# A nanobody against the Pantoea YicS family protein

A tyrosine on a helix marks this site on the YicS family protein from Pantoea. Leucines follow it along the helical surface, with charged and polar residues farther on. The target sequence used here may be one domain of the protein, and the binder is a 121-residue nanobody (VHH). All structures and binding effects are predictions rather than measurements, and they may be mistaken.

Target: MPAHRKFSMANSAYENLAFALRQQTITDDLRQKCQIPATVTDEQLRTRFLNSTHDNSAVLSAVKALTENNQQRYQTSLHQVNCPE

Starting nanobody: EVQLVESGGGLVQAGGFLRLSCELRGSTFSTAVMAWFRQAPGKEREFVAGMNGDIYLGEFVKGRFTISRDNAKSTVYLQMSSLKPEDTAIYFCARLEYPRRGGTVRLRIYWGRGTQVTVSS

Folding the sequences together gives this model.
Amino acid sequence: MPAHRKFSMANSAYENLAFALRQQTITDDLRQKCQIPATVTDEQLRTRFLNSTHDNSAVLSAVKALTENNQQRYQTSLHQVNCPE
Amino acid sequence: EVQLVESGGGLVQAGGFLRLSCELRGSTFSTAVMAWFRQAPGKEREFVAGMNGDIYLGEFVKGRFTISRDNAKSTVYLQMSSLKPEDTAIYFCARLEYPRRGGTVRLRIYWGRGTQVTVSS
């Protein structure tokens, strides 16, 4: 883990900000993957995925991959997401 | 090409106030996640405050510091009040993002050069 020891990250406010950034990142990537226009708000987008009849496990896997900085698993998980319609 | 330009540091007496500024150049500001960190001599760099629509304040600075932004100026501010000698540090502006260009999705932190804040007793 030597490349990631540049400063203290043990701070609940930083962790909350990092979490919010990860959520925004995934929302943006889902918007692009599923061609959801900018007129749909982030809240409406999240509601569409919650109301989908498809399993959301790929989305949860993507969230976990971002938390772990696992680029390959993130791309794989994102590819597996089913777009709601 | 992403540039962060801090200003507003200096010497101030304990109990005083100071406003730091950081202009973001070379990237879209209105949706940027901006933060301030600080590093005292011999210590690790620590989170001070951040902003992503909502405001995130470190425990040590709650009630004394606040963060704000002016999208027209592409600038984030750190308003510091009730300053103490232990606030003496180099303050770094930062932008946090997951860049998409180059096929990489990894948290990136872009750092400014820092601005010195010295609080005398």
């Amino acid at each position: 883990m030597p490349a990631h020891r540049k400063f203290s990250m043990a701070n609940s406010a930083y962790e909350n900000l990092a979490f919010a950034l990860r959520q925004q990142t995934i929302t943006d990537d889902l918007r692009q993957k599923c061609q959801i226009p900018a007129t749909v708000t982030d809240e409406q987008l999240r509601t569409r995925f919650l109301n989908s009849t498809h399993d959301n496990s790929a989305v949860l896997s993507a969230v976990k991959a971002l938390t772990e900085n696992n680029q390959q698993r993130y791309q794989t998980s994102l590819h597996q997401v089913n777009c709601p319609e | 090409e992403v540039q962060l330009v801090e200003s507003g540091g200096g010497l101030v007496q304990a109990g005083g106030f100071l406003r730091l500024s950081c202009e973001l150049r070379g990237s879209t500001f209105s949706t940027a996640v901006m933060a301030w960190f600080r590093q005292a001599p011999g210590k690790e760099r620590e989170f001070v405050a951040g902003m992503n629509g909502d405001i995130y304040l470190g425990e040590f600075v709650k009630g004394r510091f606040t963060i704000s932004r002016d999208n027209a100026k592409s600038t984030v501010y750190l308003q510091m009040s009730s300053l103490k000698p232990e606030d003496t540090a180099i303050y770094f502006c930062a932008r946090l993002e997951y860049p998409r260009r180059g096929g990489t999705v990894r948290l990136r932190i872009y750092w400014g050069r820092g601005t010195q804040v010295t609080v005398s007793s």

Numbering runs sequentially along each chain, without an antibody numbering scheme. Mutations are always in the nanobody. Each candidate is built on, and compared with, the parent sequence, meaning the best design so far.

## CDR2 and the CDR3 contact with target L66

The first candidate is Y56->I + V105->P. In CDR2, Y56 lies against target N16 and L17, while V105 in CDR3 rests on target L66 and Y74. The candidate ranks far worse and is dropped. The model finds no reliable way to dock it. Losing an aromatic ring or constraining CDR3 with proline could each contribute.

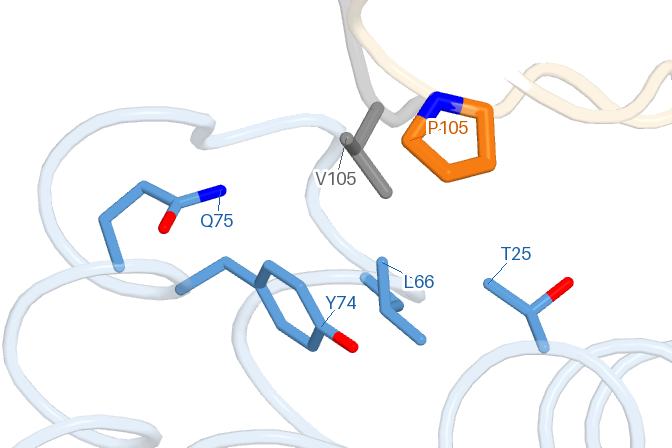
V105->P near target T25, L66, Y74 and Q75, with the old side chain gray, the new one orange and target residues blue. Dashes in these pictures mark polar contacts in a single prediction; the discussion ignores those that don't recur across predictions.

G53->K changes a CDR2 glycine that makes no consistent contact with the target. Predicted affinity is higher, and this becomes the parent sequence. The lysine only grazes target D42. Attraction between opposite charges may help, though so faint a contact is a weak explanation.

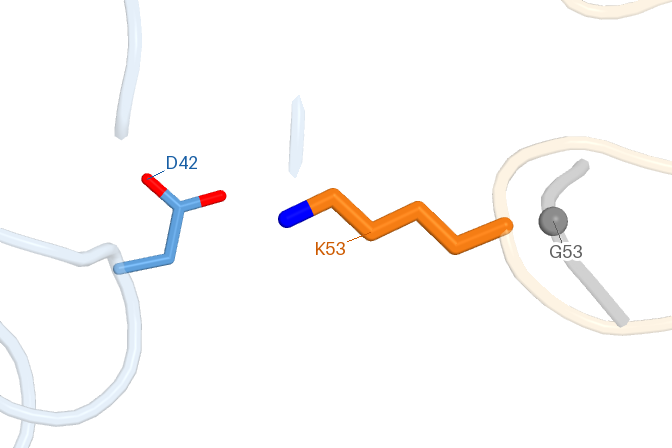
G53->K with target D42.

Next comes G58->A + V105->I + I109->H. G58 in CDR2 brushes target A13. V105 now sits against target L66, Q71 and Y74, with a backbone hydrogen bond to Q71, and I109 in CDR3 leans on target F7. The modelled interface improves, and all three mutations are carried forward. A58 still only brushes A13. I105 keeps the valine's packing partners and adds target N69, though without the backbone bond, while H109 trades F7 for a hydrogen bond to target Y14. Fuller packing and the new bond are plausible causes, but this candidate cannot separate them.

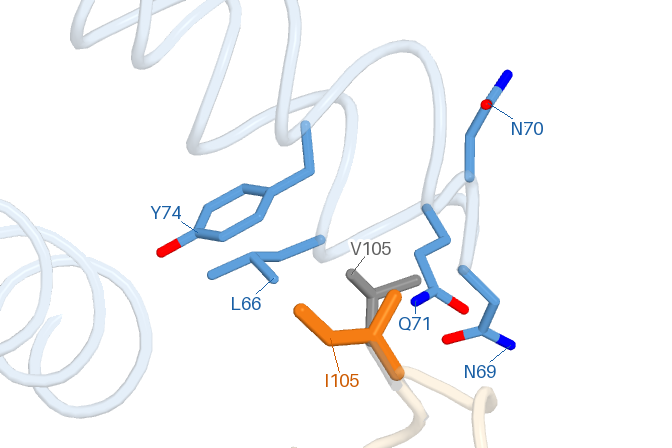
V105->I among target L66, N69, N70, Q71 and Y74.

## The rim along target A13, L17 and L21

L57->Y replaces a CDR2 leucine that just reaches target A13. The result is a poorer predicted binder, so the leucine stays. Tyrosine makes the same glancing contact, and the contacts do not explain the decline.

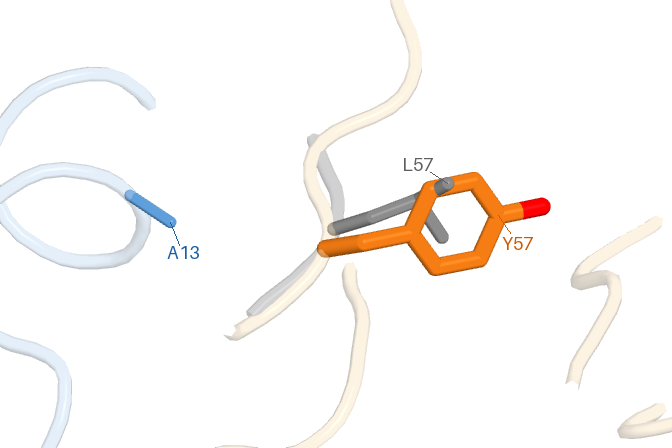
L57->Y beside target A13.

In V33->T + P99->V, the CDR1 valine starts against target L17 and L21, and the CDR3 proline has no lasting target contact. This candidate ranks better and becomes the parent sequence. T33 keeps only L17, and V99 also stays clear of the target. Elsewhere, binder R100 gains packing on target Q71, while binder T31 loses a backbone hydrogen bond to target Q24. Removing the proline may let CDR3 settle differently, but neither mutation can be credited alone.

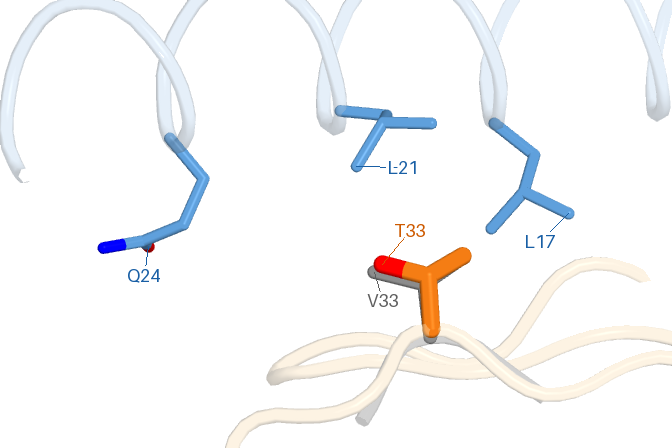
V33->T with target L17, L21 and Q24.

L107->T alters a CDR3 leucine in light contact with target Y14, A18 and L21. Predicted affinity is lower, and the mutation is discarded. Threonine no longer reaches A18, and neighboring contacts shift: binder R100 moves from target Q71 to T25, binder I105 picks up target N70, and binder R106 loses target N69. The larger, nonpolar leucine may help position the loop despite touching the target so lightly.

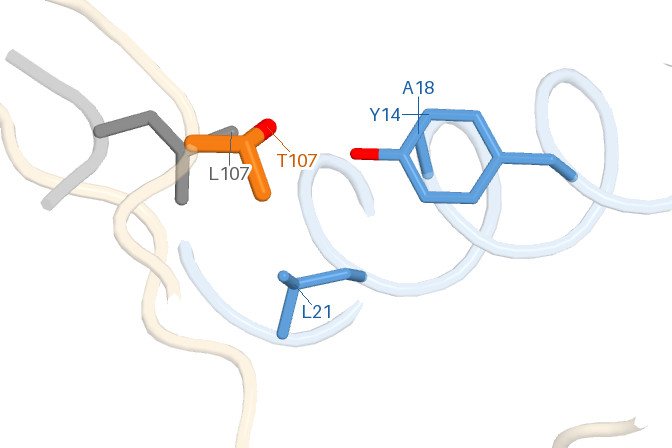
L107->T near target Y14, A18 and L21.

## CDR2 and CDR3 across the helical face

G50->P + N52->Y + Y98->Q changes both loops. G50 skims target L17, and N52 skims L17, A20 and L21. Y98 lies across target L21, R22, T25 and L66 and hydrogen-bonds to R22. By the model, this candidate is far less likely to bind, and it is set aside. No dependable complex emerges. Glutamine probably cannot replace the ring's broad surface, although proline at 50 or added bulk at 52 could also be responsible.

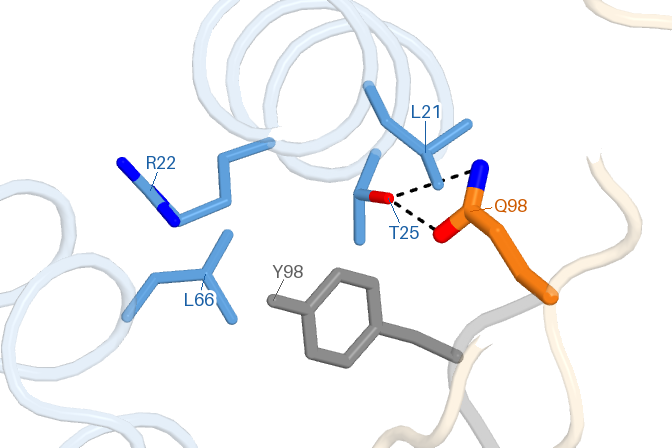
Y98->Q with target L21, R22, T25 and L66.

The next candidate is N52->L + T104->V + I105->P. N52 has those same light contacts, T104 makes a backbone hydrogen bond to target Q71, and I105 nestles against target L66, N69, Q71 and Y74. The modelled interface deteriorates, leaving the parent sequence in place. L52 packs on target A20, and V104 meets target Q71 and Q75 without the hydrogen bond. P105 retains L66 and Y74 but exchanges N69 and Q71 for target T25. Binder R100 also loses Q71, and binder R106 loses N69, so the added nonpolar contacts apparently fail to offset a looser hold on this patch. Proline at 105 still allows a docked complex here, suggesting that it does not by itself explain the first candidate.

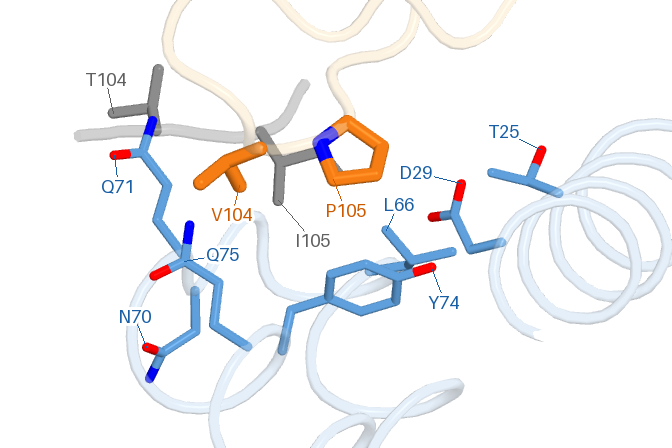
T104->V + I105->P among target T25, D29, L66, N70, Q71, Y74 and Q75.

Y56->R + L107->N replaces the tyrosine lying on target N16 and L17 and the leucine that skims target Y14, A18 and L21. Predicted affinity is far lower, and neither mutation is kept. The model cannot place this nanobody with confidence. Both mutations put strongly polar groups beside a largely nonpolar surface. As with isoleucine earlier, losing the ring at 56 may matter, but again another mutation accompanies it.

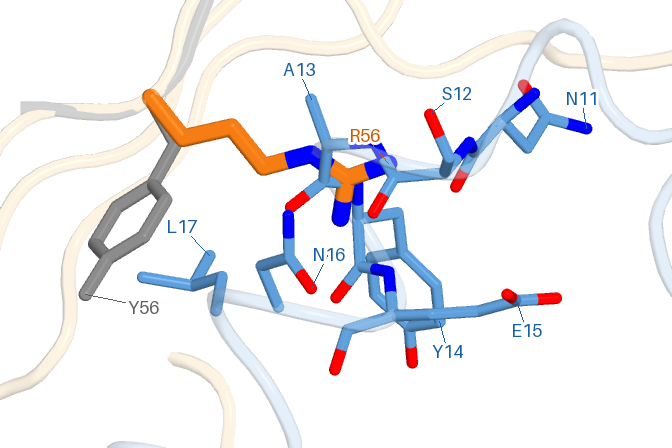
Y56->R, placed on the parent's pose, beside target N11 through L17.

## Around target A13 and Y14

H109->M replaces the histidine that hydrogen-bonds to target Y14. It ranks worse, so histidine remains. Methionine merely brushes Y14, and binder T104 loses its backbone bond to target Q71. This single mutation suggests that a polar partner suits Y14 better than a flexible nonpolar chain does.

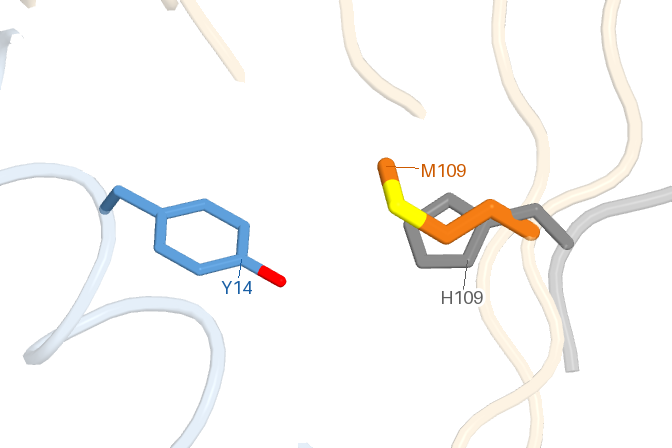
H109->M with target Y14.

L57->Y returns, now on the parent sequence carrying T33 and V99, where L57 still grazes target A13. This time the ranking is about the same, and the parent sequence is retained. Tyrosine again adds no contact, and its earlier penalty does not recur in this background.

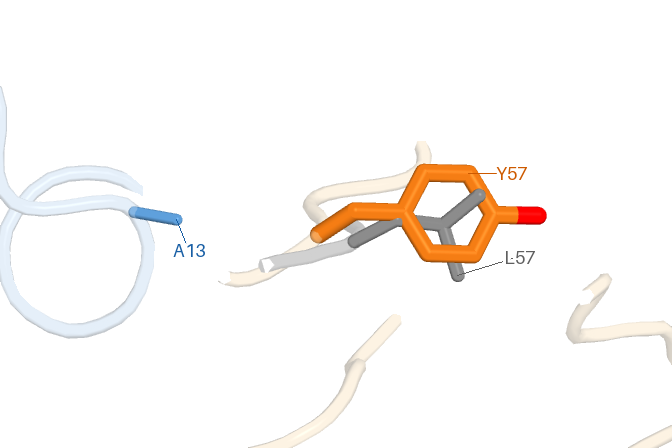
L57->Y next to target A13.

## CDR3 at target D29 and Q71

E97->D + R100->A shortens two charged CDR3 side chains. E97 lightly touches target L21, whereas R100 forms a salt bridge with target D29 and lies against Q71. This is a far poorer predicted binder and is not taken forward. It has no convincing docked arrangement. Alanine cannot form the salt bridge, which is the likelier cause, though the shorter acid at 97 may contribute.

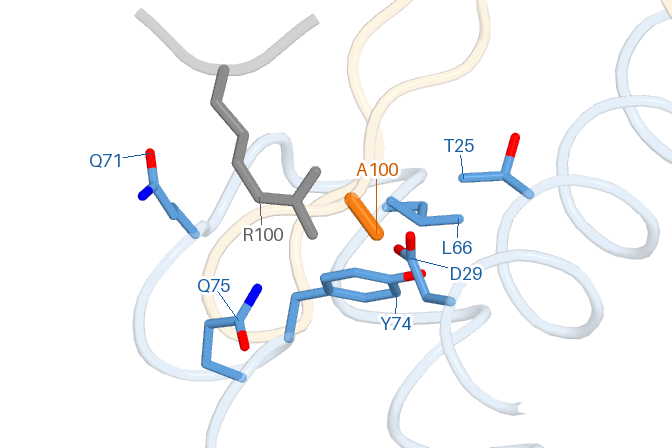
R100->A, placed on the parent's pose, with target T25, D29, L66, Q71, Y74 and Q75.

L96->N + I105->Q turns two nonpolar CDR3 residues into amides. L96 makes light contact with target Y14, L17 and L21, and I105 fills the patch formed by target L66, N69, Q71 and Y74. The candidate ranks far worse and is dropped. Its placement on the target is uncertain. Amides are costly to bury without hydrogen-bond partners, which could count against either mutation.

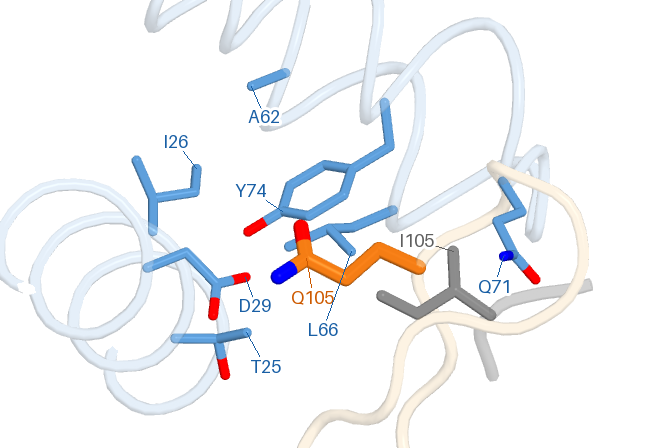
I105->Q, placed on the parent's pose, with target T25, I26, D29, A62, L66, Q71 and Y74.

## From the A13 edge to D29 on the target

L57->W puts a still larger ring where leucine brushes target A13. Predicted affinity is essentially unchanged, and the parent sequence stands. Tryptophan also only brushes A13. Taken with both tyrosine results, this suggests that extra bulk at 57 finds nothing useful to pack against.

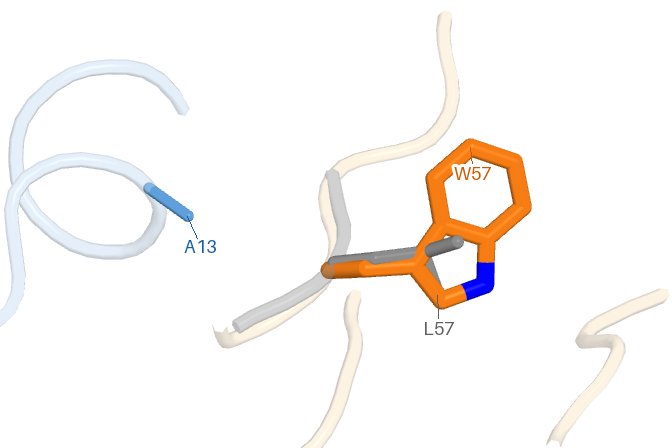
L57->W beside target A13.

R100->I changes only the arginine that pairs with target D29 and rests on Q71. By the model, the candidate is far less likely to bind, so arginine stays. No trustworthy complex is found. Isoleucine offers nonpolar surface but lacks arginine's charge and reach. This result isolates position 100 and, in agreement with the alanine candidate, points to the salt bridge as an anchor.

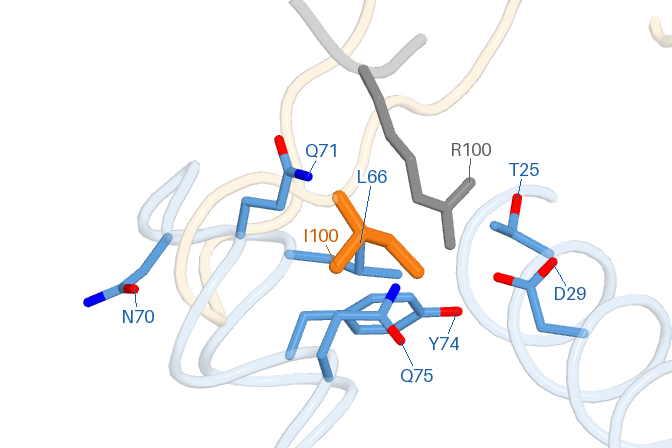
R100->I, placed on the parent's pose, with target T25, D29, L66, N70, Q71, Y74 and Q75.

## The target's Y14 to T25 stretch

T33->W + G50->W enlarges two small residues: T33 packs on target L17, and G50 just touches it. The modelled interface deteriorates sharply, and the pair is discarded. The model settles on no clear binding position. Two tryptophans probably crowd the space around L17 or disturb the nanobody itself.

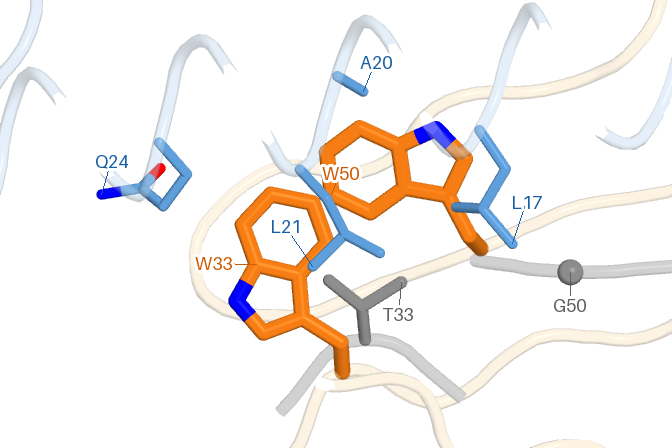
T33->W + G50->W with target L17, A20, L21 and Q24.

Y98->W + H109->Y swaps two rings for larger ones. Y98 covers target L21, R22, T25 and L66 and hydrogen-bonds to R22, while H109 bonds to target Y14. Predicted affinity is far lower, and the parent sequence is kept. This candidate also lacks a credible docked structure. Both new rings can hydrogen-bond, but their size and geometry may not fit, and their separate effects are unknown.

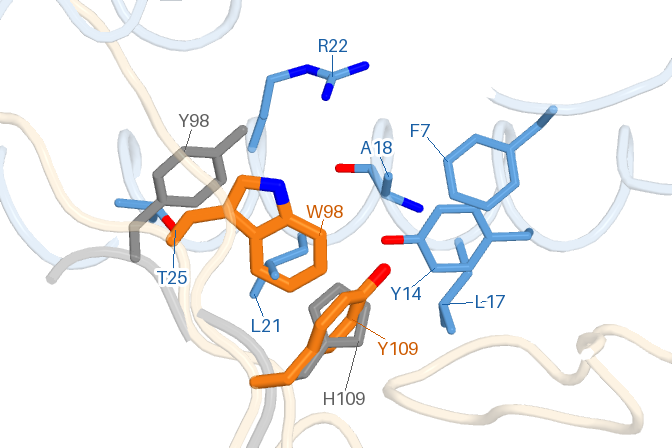
Y98->W + H109->Y, placed on the parent's pose, with target F7, Y14, L17, A18, L21, R22 and T25.

## What the target wants from a binder

The best design overall carries V33->T + G53->K + G58->A + P99->V + V105->I + I109->H. It ranks far better than the starting nanobody, and its interface is predicted with confidence.

Final nanobody: EVQLVESGGGLVQAGGFLRLSCELRGSTFSTATMAWFRQAPGKEREFVAGMNKDIYLAEFVKGRFTISRDNAKSTVYLQMSSLKPEDTAIYFCARLEYVRRGGTIRLRHYWGRGTQVTVSS

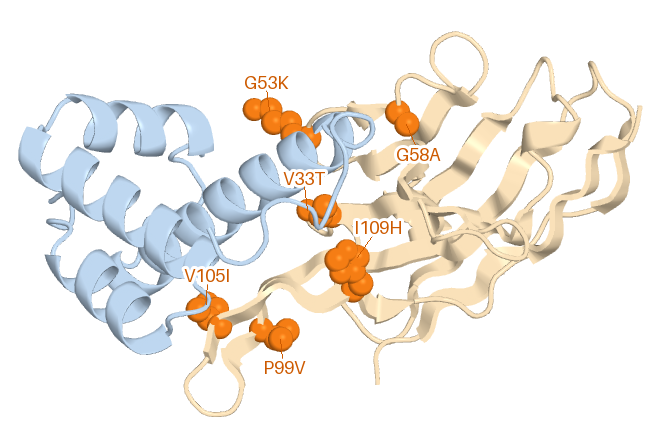
The final complex, with the target pale blue, the binder pale orange and side chains that differ from the start as orange spheres.

The predictions favor nonpolar cover for the target's helical surface, held by well-placed polar contacts. Framework F37 and F47 pack on target Y14, while F47, T33 and Y56 cover target L17. Binder Y98 spans target L21, R22, T25 and L66 and bonds to R22. The framework pair is never mutated, and positions 33, 56 and 98 change only alongside others, so their individual requirements are less certain.

Single mutations support a long, positive arginine at binder 100 for target D29, a hydrogen-bonding histidine at 109 for target Y14, leucine at 107, and lysine over glycine at 53. At the target's L66 to Y74 patch, the favored arrangement has a branched nonpolar isoleucine at binder 105, the T104 backbone bonded to target Q71, and binder R106 against target N69.

The predictions argue most clearly against removing the arginine at binder 100. They also disfavor combinations that put polar side chains at 96, 105 or 107, replace the tyrosines at 56 or 98, or add bulk at 33 and 50. Larger rings at 57 bring no predicted gain.